Mutations in a nanobody designed against a YlbF family regulator

The target is a YlbF family regulator from Phascolarctobacterium.

Target sequence: MNVYDCANELAKALKESHEFKKLQEARVVLKKDAQAEELANDFIKLSSEIELAKYQKQEVDKEKEEKLQKLSSLLSLNPTAMEYLHAFMRFQMMMADITKTINDVVKEAVGE

Starting nanobody, numbered sequentially rather than by an antibody scheme: QVQLQESGGGLVQPGGSLRLSCAASGFTFSRYFMYWVRQAPEKGLEWVSTIWPNGPFSFYKDSVKGRFTVSRDNAKNTLYLQMNSLKPEDAAQYYCAREDDNISAFSYGEYRGQGTQVTVSS

A model of the two together, with the target as the first chain:
Amino acid sequence: MNVYDCANELAKALKESHEFKKLQEARVVLKKDAQAEELANDFIKLSSEIELAKYQKQEVDKEKEEKLQKLSSLLSLNPTAMEYLHAFMRFQMMMADITKTINDVVKEAVGE
Amino acid sequence: QVQLQESGGGLVQPGGSLRLSCAASGFTFSRYFMYWVRQAPEKGLEWVSTIWPNGPFSFYKDSVKGRFTVSRDNAKNTLYLQMNSLKPEDAAQYYCAREDDNISAFSYGEYRGQGTQVTVSS
Repeated sequence: MNVYDCANELAKALKESHEFKKLQEARVVLKKDAQAEELANDFIKLSSEIELAKYQKQEVDKEKEEKLQKLSSLLSLNPTAMEYLHAFMRFQMMMADITKTINDVVKEAVGE
Repeated sequence: QVQLQESGGGLVQPGGSLRLSCAASGFTFSRYFMYWVRQAPEKGLEWVSTIWPNGPFSFYKDSVKGRFTVSRDNAKNTLYLQMNSLKPEDAAQYYCAREDDNISAFSYGEYRGQGTQVTVSS
């Protein structure tokens, strides 16, 4: 079994997945609504910054948490942005699972 | 298979509080978006709140913001809804719901429990 052929098959499977298709569909709709797109992108950026700070065991900025609450309120009123965020999160969860599977092999190989 | 059991409903006076619980089994609870929805007599199913699978990100219907708080305990496979400052218009059958296979933010119709009744009267 050739590992590069398997990687190509994985890429094909990703493109055919429900998660990928739903994200593509939601992105098409999102791109037609500039306000929804701005809200979704702002939320993803801010939540990523907060999660990175928590991962690094750093104190989370109170102003960022307050801004996130405001964005969450605005998002609750925007179905297009909410649909995109849901699809984005589902896709990221699938990618995290795949990444963990690969990383576990890397750790075994290098003794971690 | 998927089982959801709501509890904690009851009769309260306006301004009162209730805490709803939803025990989940038959799926990996921590990996799913969970919802609270409600249905008043002769009305359709109404979304109340959404909580993300991993983290404190929660979303609320505008009319319940500041009064309701959704939370989850992934170790106990339990979803909660703290309802404060209850109003007569909050009276409904409340259901917890899991997202369905459509992978949509508004996919809460297929996997629901039996519900728990919330009644608000003086």

All structures and binding changes described here are a computational model's predictions, not measurements.

The first candidate carries F33M in CDR1 and F106L in CDR3, and is predicted to bind far worse than the starting nanobody. Originally, binder Phe33 rests against target His86, Met89 and Arg90, and binder Phe106 against target Pro79 and Met82. Both replacements are hydrophobic but lack a flat ring, and no reliable complex emerges. Either could be responsible.

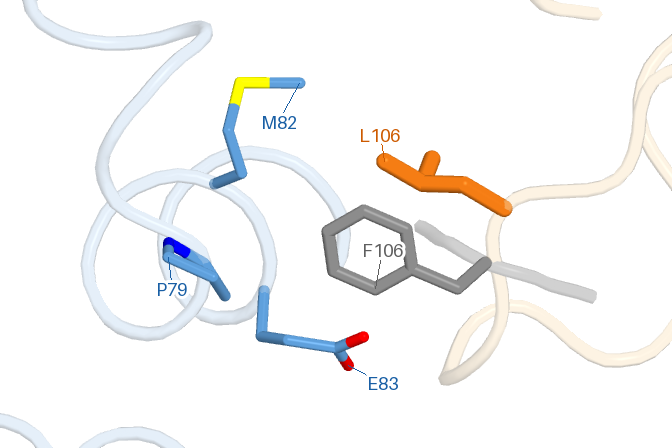
F106L is shown near target Pro79, Met82 and Glu83, with the old side chain gray, the new one orange and target residues blue. Throughout, dashed lines are the polar contacts of just the one model drawn; the text counts only contacts that most of the models share.

On its own, F33S is predicted to be very harmful. The model cannot place this nanobody with confidence. Small, polar serine probably leaves bare the helix surface that the ring covers.

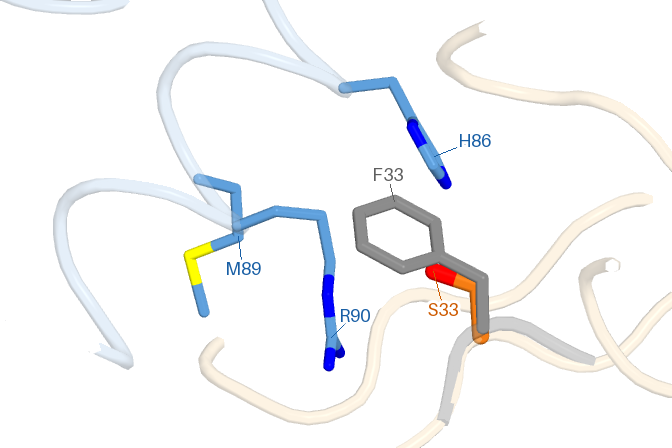
F33S is laid onto the earlier pose beside target His86, Met89 and Arg90.

A105P, in CDR3, is predicted to be harmless but no improvement, so the starting nanobody remains the current lead. Like alanine, proline touches target Met82, Glu83 and His86, but it has no amide hydrogen, and the backbone hydrogen bond to Glu83 disappears. A new contact between binder Ile103 and target Lys22 may offset that loss.

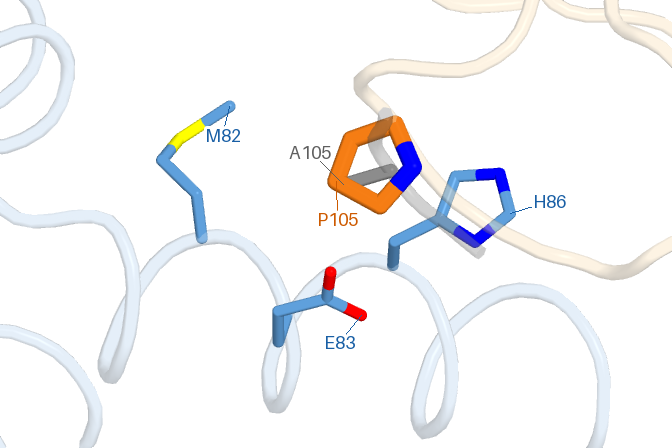
A105P appears with target Met82, Glu83 and His86.

With P56F and F59V in CDR2, the next candidate is expected to be a stronger binder, and it becomes the current lead. Binder Pro56 only grazes target Lys54, whereas phenylalanine lies against it, a sensible pairing because much of lysine's side chain is hydrocarbon. Binder Val59 keeps target Ser72 but gives up Phe43, Leu75 and Met82. Meanwhile, binder Trp52 picks up target Met82, and binder Asn54 hydrogen-bonds to target Glu51, though binder Phe33 loses target Arg90. The gains apparently outweigh the losses, but neither mutation can be credited separately.

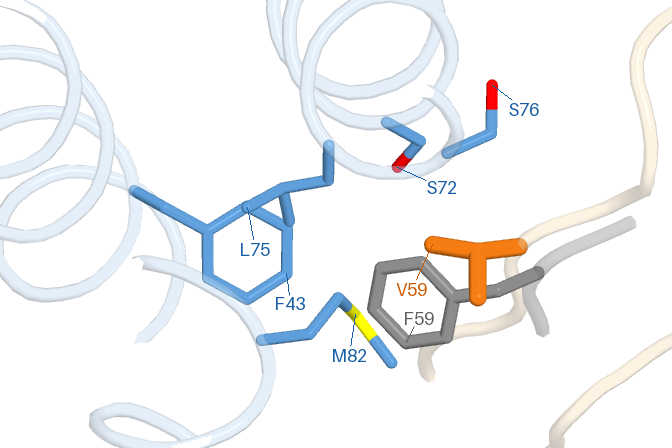
F59V is shown among target Phe43, Ser72, Leu75, Ser76 and Met82.

F57V, also in CDR2, is predicted to bind far worse than the current lead. Binder Phe57 spans target Phe43, Ser47, Glu51 and Leu68, while valine reaches only Glu51. The binder's framework residue Lys65 also loses target Ser73. Hydrophobicity alone seems insufficient here without the ring's reach.

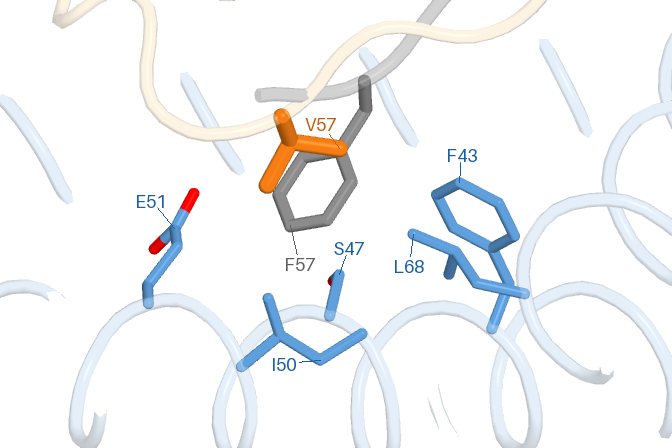
F57V is drawn with target Phe43, Ser47, Ile50, Glu51 and Leu68.

Combining F33H in CDR1 with S104Y in CDR3 is predicted to be very harmful. The nanobody docks differently: binder residue 33 leaves target His86 and Met89 to hydrogen-bond with Glu51, and binder residue 104 trades its hydrogen bond to target Glu83 for contact with Thr99. These new contacts belong to another pose, so they do not add to the existing interface.

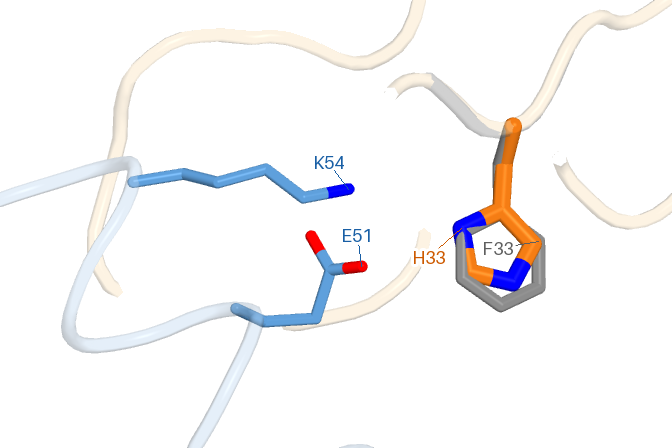
F33H is shown near target Glu51 and Lys54, with the old binder laid onto the new pose.

The CDR1 mutation R31Y is expected to give a much weaker binder. Binder Arg31 forms a salt bridge with target Asp97, leans on Met93 and makes a backbone hydrogen bond to Arg90. Tyrosine cannot supply the positive charge, which may be why no dependable pose is found.

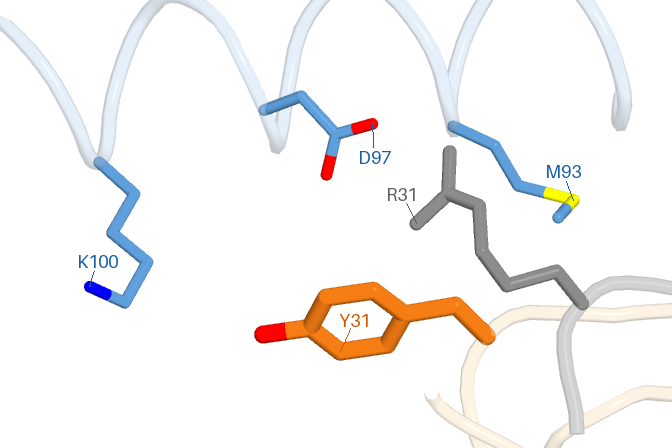
R31Y appears beside target Met93, Asp97 and Lys100.

A candidate pairing F33H with V59I is predicted to bind far worse. The pose shifts again, leaving binder His33 just brushing target Glu51. Binder residue 59 moves from target Ser72 to His86 and Met89, the patch that binder Phe33 normally covers. Both rearranged candidates share F33H, making it the likely cause, although it is not isolated.

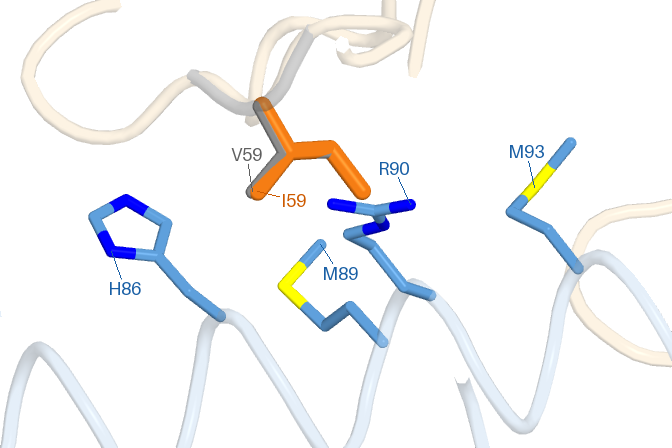
V59I is shown with target His86, Met89, Arg90 and Met93, the old binder laid onto the new pose.

F106G is predicted to be harmful. In the current lead, binder Phe106 covers target Pro79, Met82 and Glu83. Glycine makes no lasting contact, and binder Ser104 loses its hydrogen bond to target Glu83. The ring may both bury surface and steady its part of CDR3.

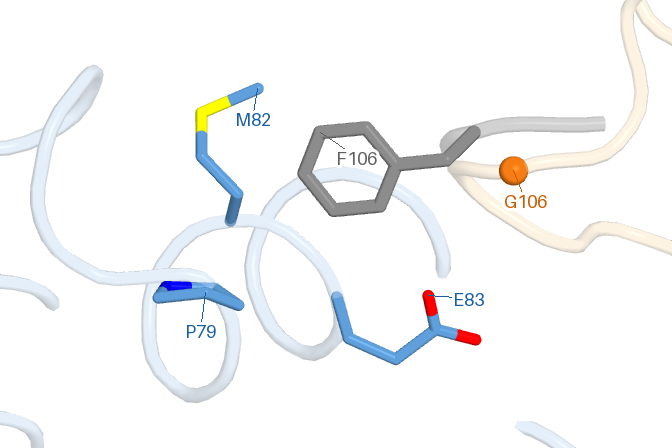
F106G is drawn beside target Pro79, Met82 and Glu83.

A much weaker binder is expected from E99Y in CDR3. Binder Glu99 touches and hydrogen-bonds to target His86 and forms a salt bridge with Arg90. With tyrosine, the model settles on no convincing complex, plausibly because a bulky neutral ring cannot replace a carboxylate beside arginine.

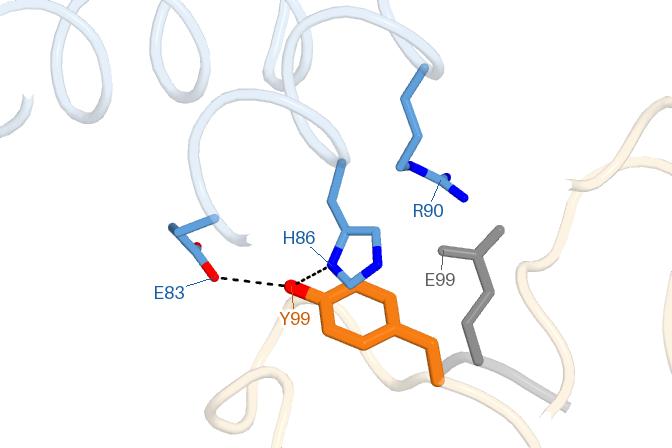
E99Y is shown with target Glu83, His86 and Arg90.

Together, Y35L in CDR1 and F106L are predicted to be harmful. Binder Tyr35 only skims target His86, and leucine there has no steady partner. Binder Leu106 keeps target Met82 but loses Pro79 and Glu83. Binder Ala105 also stops packing against target Glu83, while binder Phe56 gains target Glu51. Reduced coverage at position 106 would fit the glycine result, but Y35L may contribute.

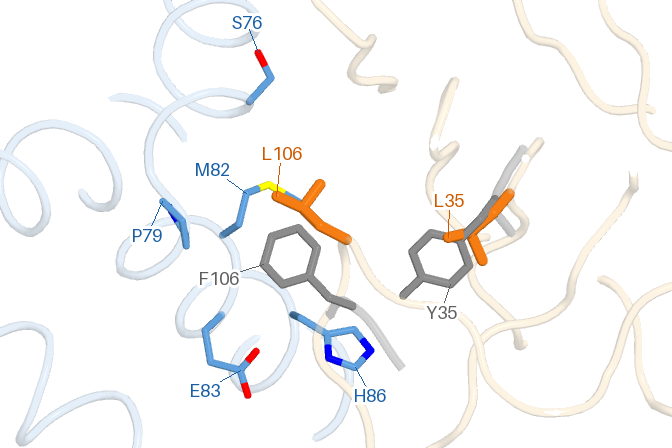
F106L and Y35L appear with target Ser76, Pro79, Met82, Glu83 and His86.

N102Y, in CDR3, is predicted to be helpful and joins P56F and F59V in the current lead. Binder Asn102 offers a backbone hydrogen bond to target His18. Tyrosine instead lies against target His18 and Glu19 and hydrogen-bonds to Glu19. A broad ring with a polar tip seems to suit this polar patch, even though binder Trp52 loses target Met89.

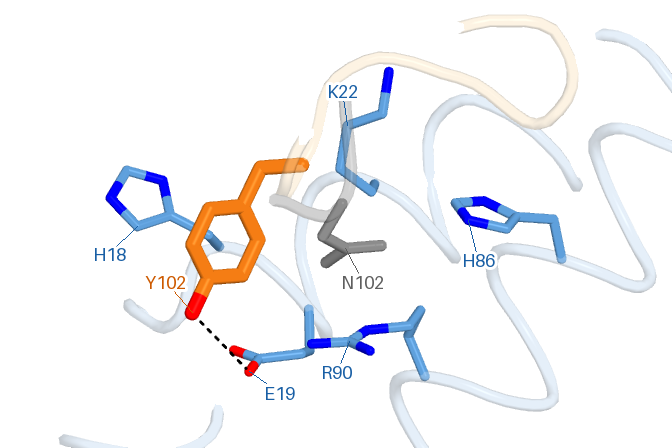
N102Y is shown among target His18, Glu19, Lys22, His86 and Arg90.

The candidate with N54K and A105K is predicted to bind far worse than the new lead. Its placement is uncertain, so only the old contacts offer clues. Binder Asn54 hydrogen-bonds to target Glu51, and binder Ala105 nestles against target Met82, Glu83 and His86. Lysines might seem attractive near those glutamates, but they may be too long to fit at one or both positions.

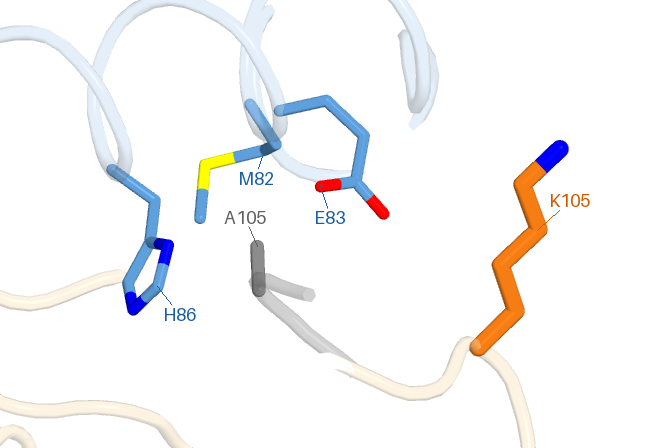
A105K is laid onto the earlier pose beside target Met82, Glu83 and His86.

F56G with E99S is predicted to be very harmful. Glycine removes the binder ring lying on target Glu51 and Lys54, and serine removes the charge that pairs with target Arg90. No trustworthy pose results, and the two effects cannot be separated.

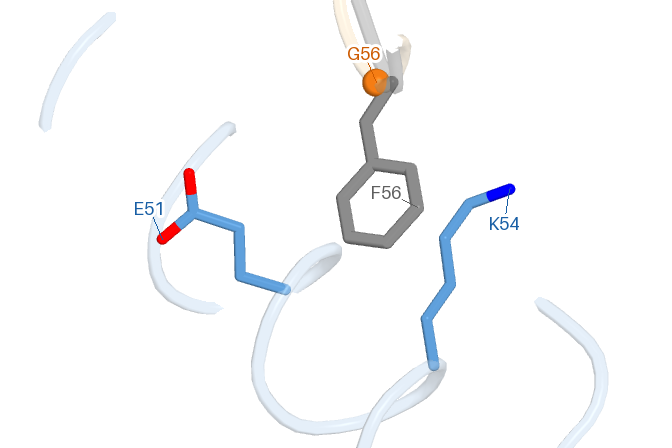
F56G is laid onto the earlier pose near target Glu51 and Lys54.

Introducing R31W and Y102H is expected to yield a much weaker binder. The model again finds no secure placement. Tryptophan cannot keep the salt bridge to target Asp97, and histidine may not reach target Glu19 as tyrosine does. The resemblance to R31Y points toward the lost arginine without clearing Y102H.

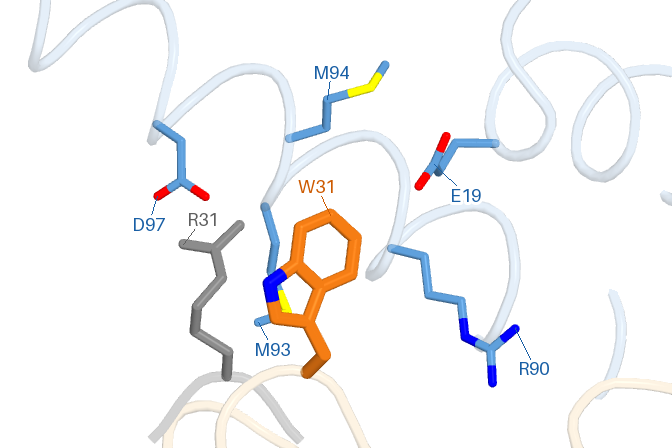
R31W is drawn with target Glu19, Arg90, Met93, Met94 and Asp97.

F106G, now made in the lead containing N102Y, is predicted to bind far worse. Contact with target Pro79, Met82 and Glu83 vanishes as before, but the losses spread further. Binder Pro53 leaves target Met89, binder Phe57 leaves target Ile50, and binder Ile103 loses its backbone hydrogen bond to target Lys22. Although binder Trp52 regains target Met89, this wider disturbance may explain the larger penalty.

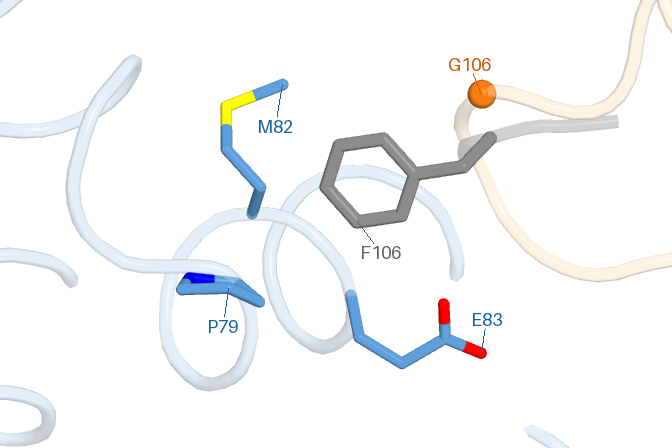
F106G appears next to target Pro79, Met82 and Glu83.

F33D is predicted to be very harmful. Aspartate puts a small, charged group where the binder's ring meets target His86 and Met89, and no reliable complex forms in the model. As with serine, lost packing is a likely cause, perhaps compounded by the cost of burying a charge.

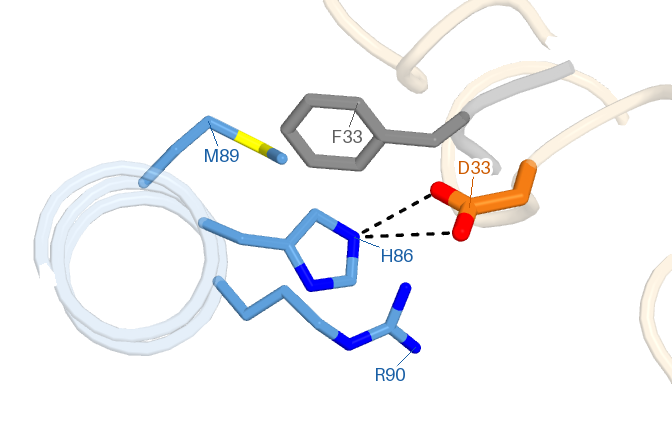
F33D is shown beside target His86, Met89 and Arg90.

With I103G in CDR3, the nanobody is predicted to bind better, and the mutation is kept. Binder Ile103 makes a backbone hydrogen bond to target Lys22, whereas glycine only brushes Lys22 and His86. Binder Tyr60 gains a backbone hydrogen bond to target Ser76. However, binder Asp101 loses a salt bridge to target Arg90, and binder Glu99 and Phe106 stop packing against target His86 and Pro79, respectively. The contacts do not explain the improvement, though glycine might let the loop relax.

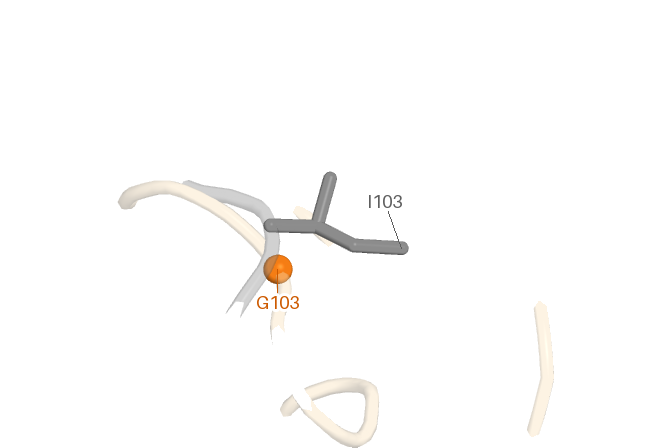
I103G is shown with no target residue close enough to draw.

The best design overall carries P56F, F59V, N102Y and I103G. Its interface is modelled with confidence, and it is predicted to bind far better than the starting nanobody.

Final sequence: QVQLQESGGGLVQPGGSLRLSCAASGFTFSRYFMYWVRQAPEKGLEWVSTIWPNGFFSVYKDSVKGRFTVSRDNAKNTLYLQMNSLKPEDAAQYYCAREDDYGSAFSYGEYRGQGTQVTVSS

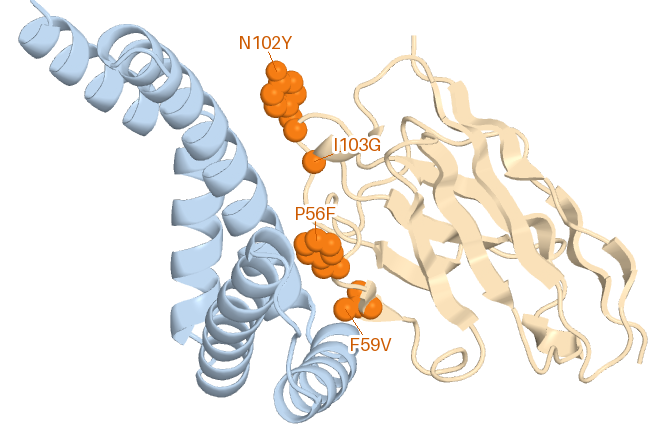
The whole final complex has the target in pale blue and the binder in pale orange, with side chains that differ from the start as orange spheres.

Against this helical target, the predictions favor aromatic packing supported by matched charges. They favor phenylalanine at binder position 33 against target His86 and Met89, at 57 against the patch around target Phe43 and Leu68, and at 106 against target Met82. They also favor keeping binder Arg31 opposite target Asp97, and binder Glu99 opposite target His86 and Arg90.

Around that core, the model prefers binder Phe56 and Val59 as a pair, tyrosine at 102 beside target His18, and glycine at 103, while position 105 accepts compact alanine or proline. The changes to avoid are those that shrink the core phenylalanines, put a polar residue at 33, or exchange the charges at 31 and 99 for aromatic bulk. Lysines at 54 and 105 are also disfavored, at least together.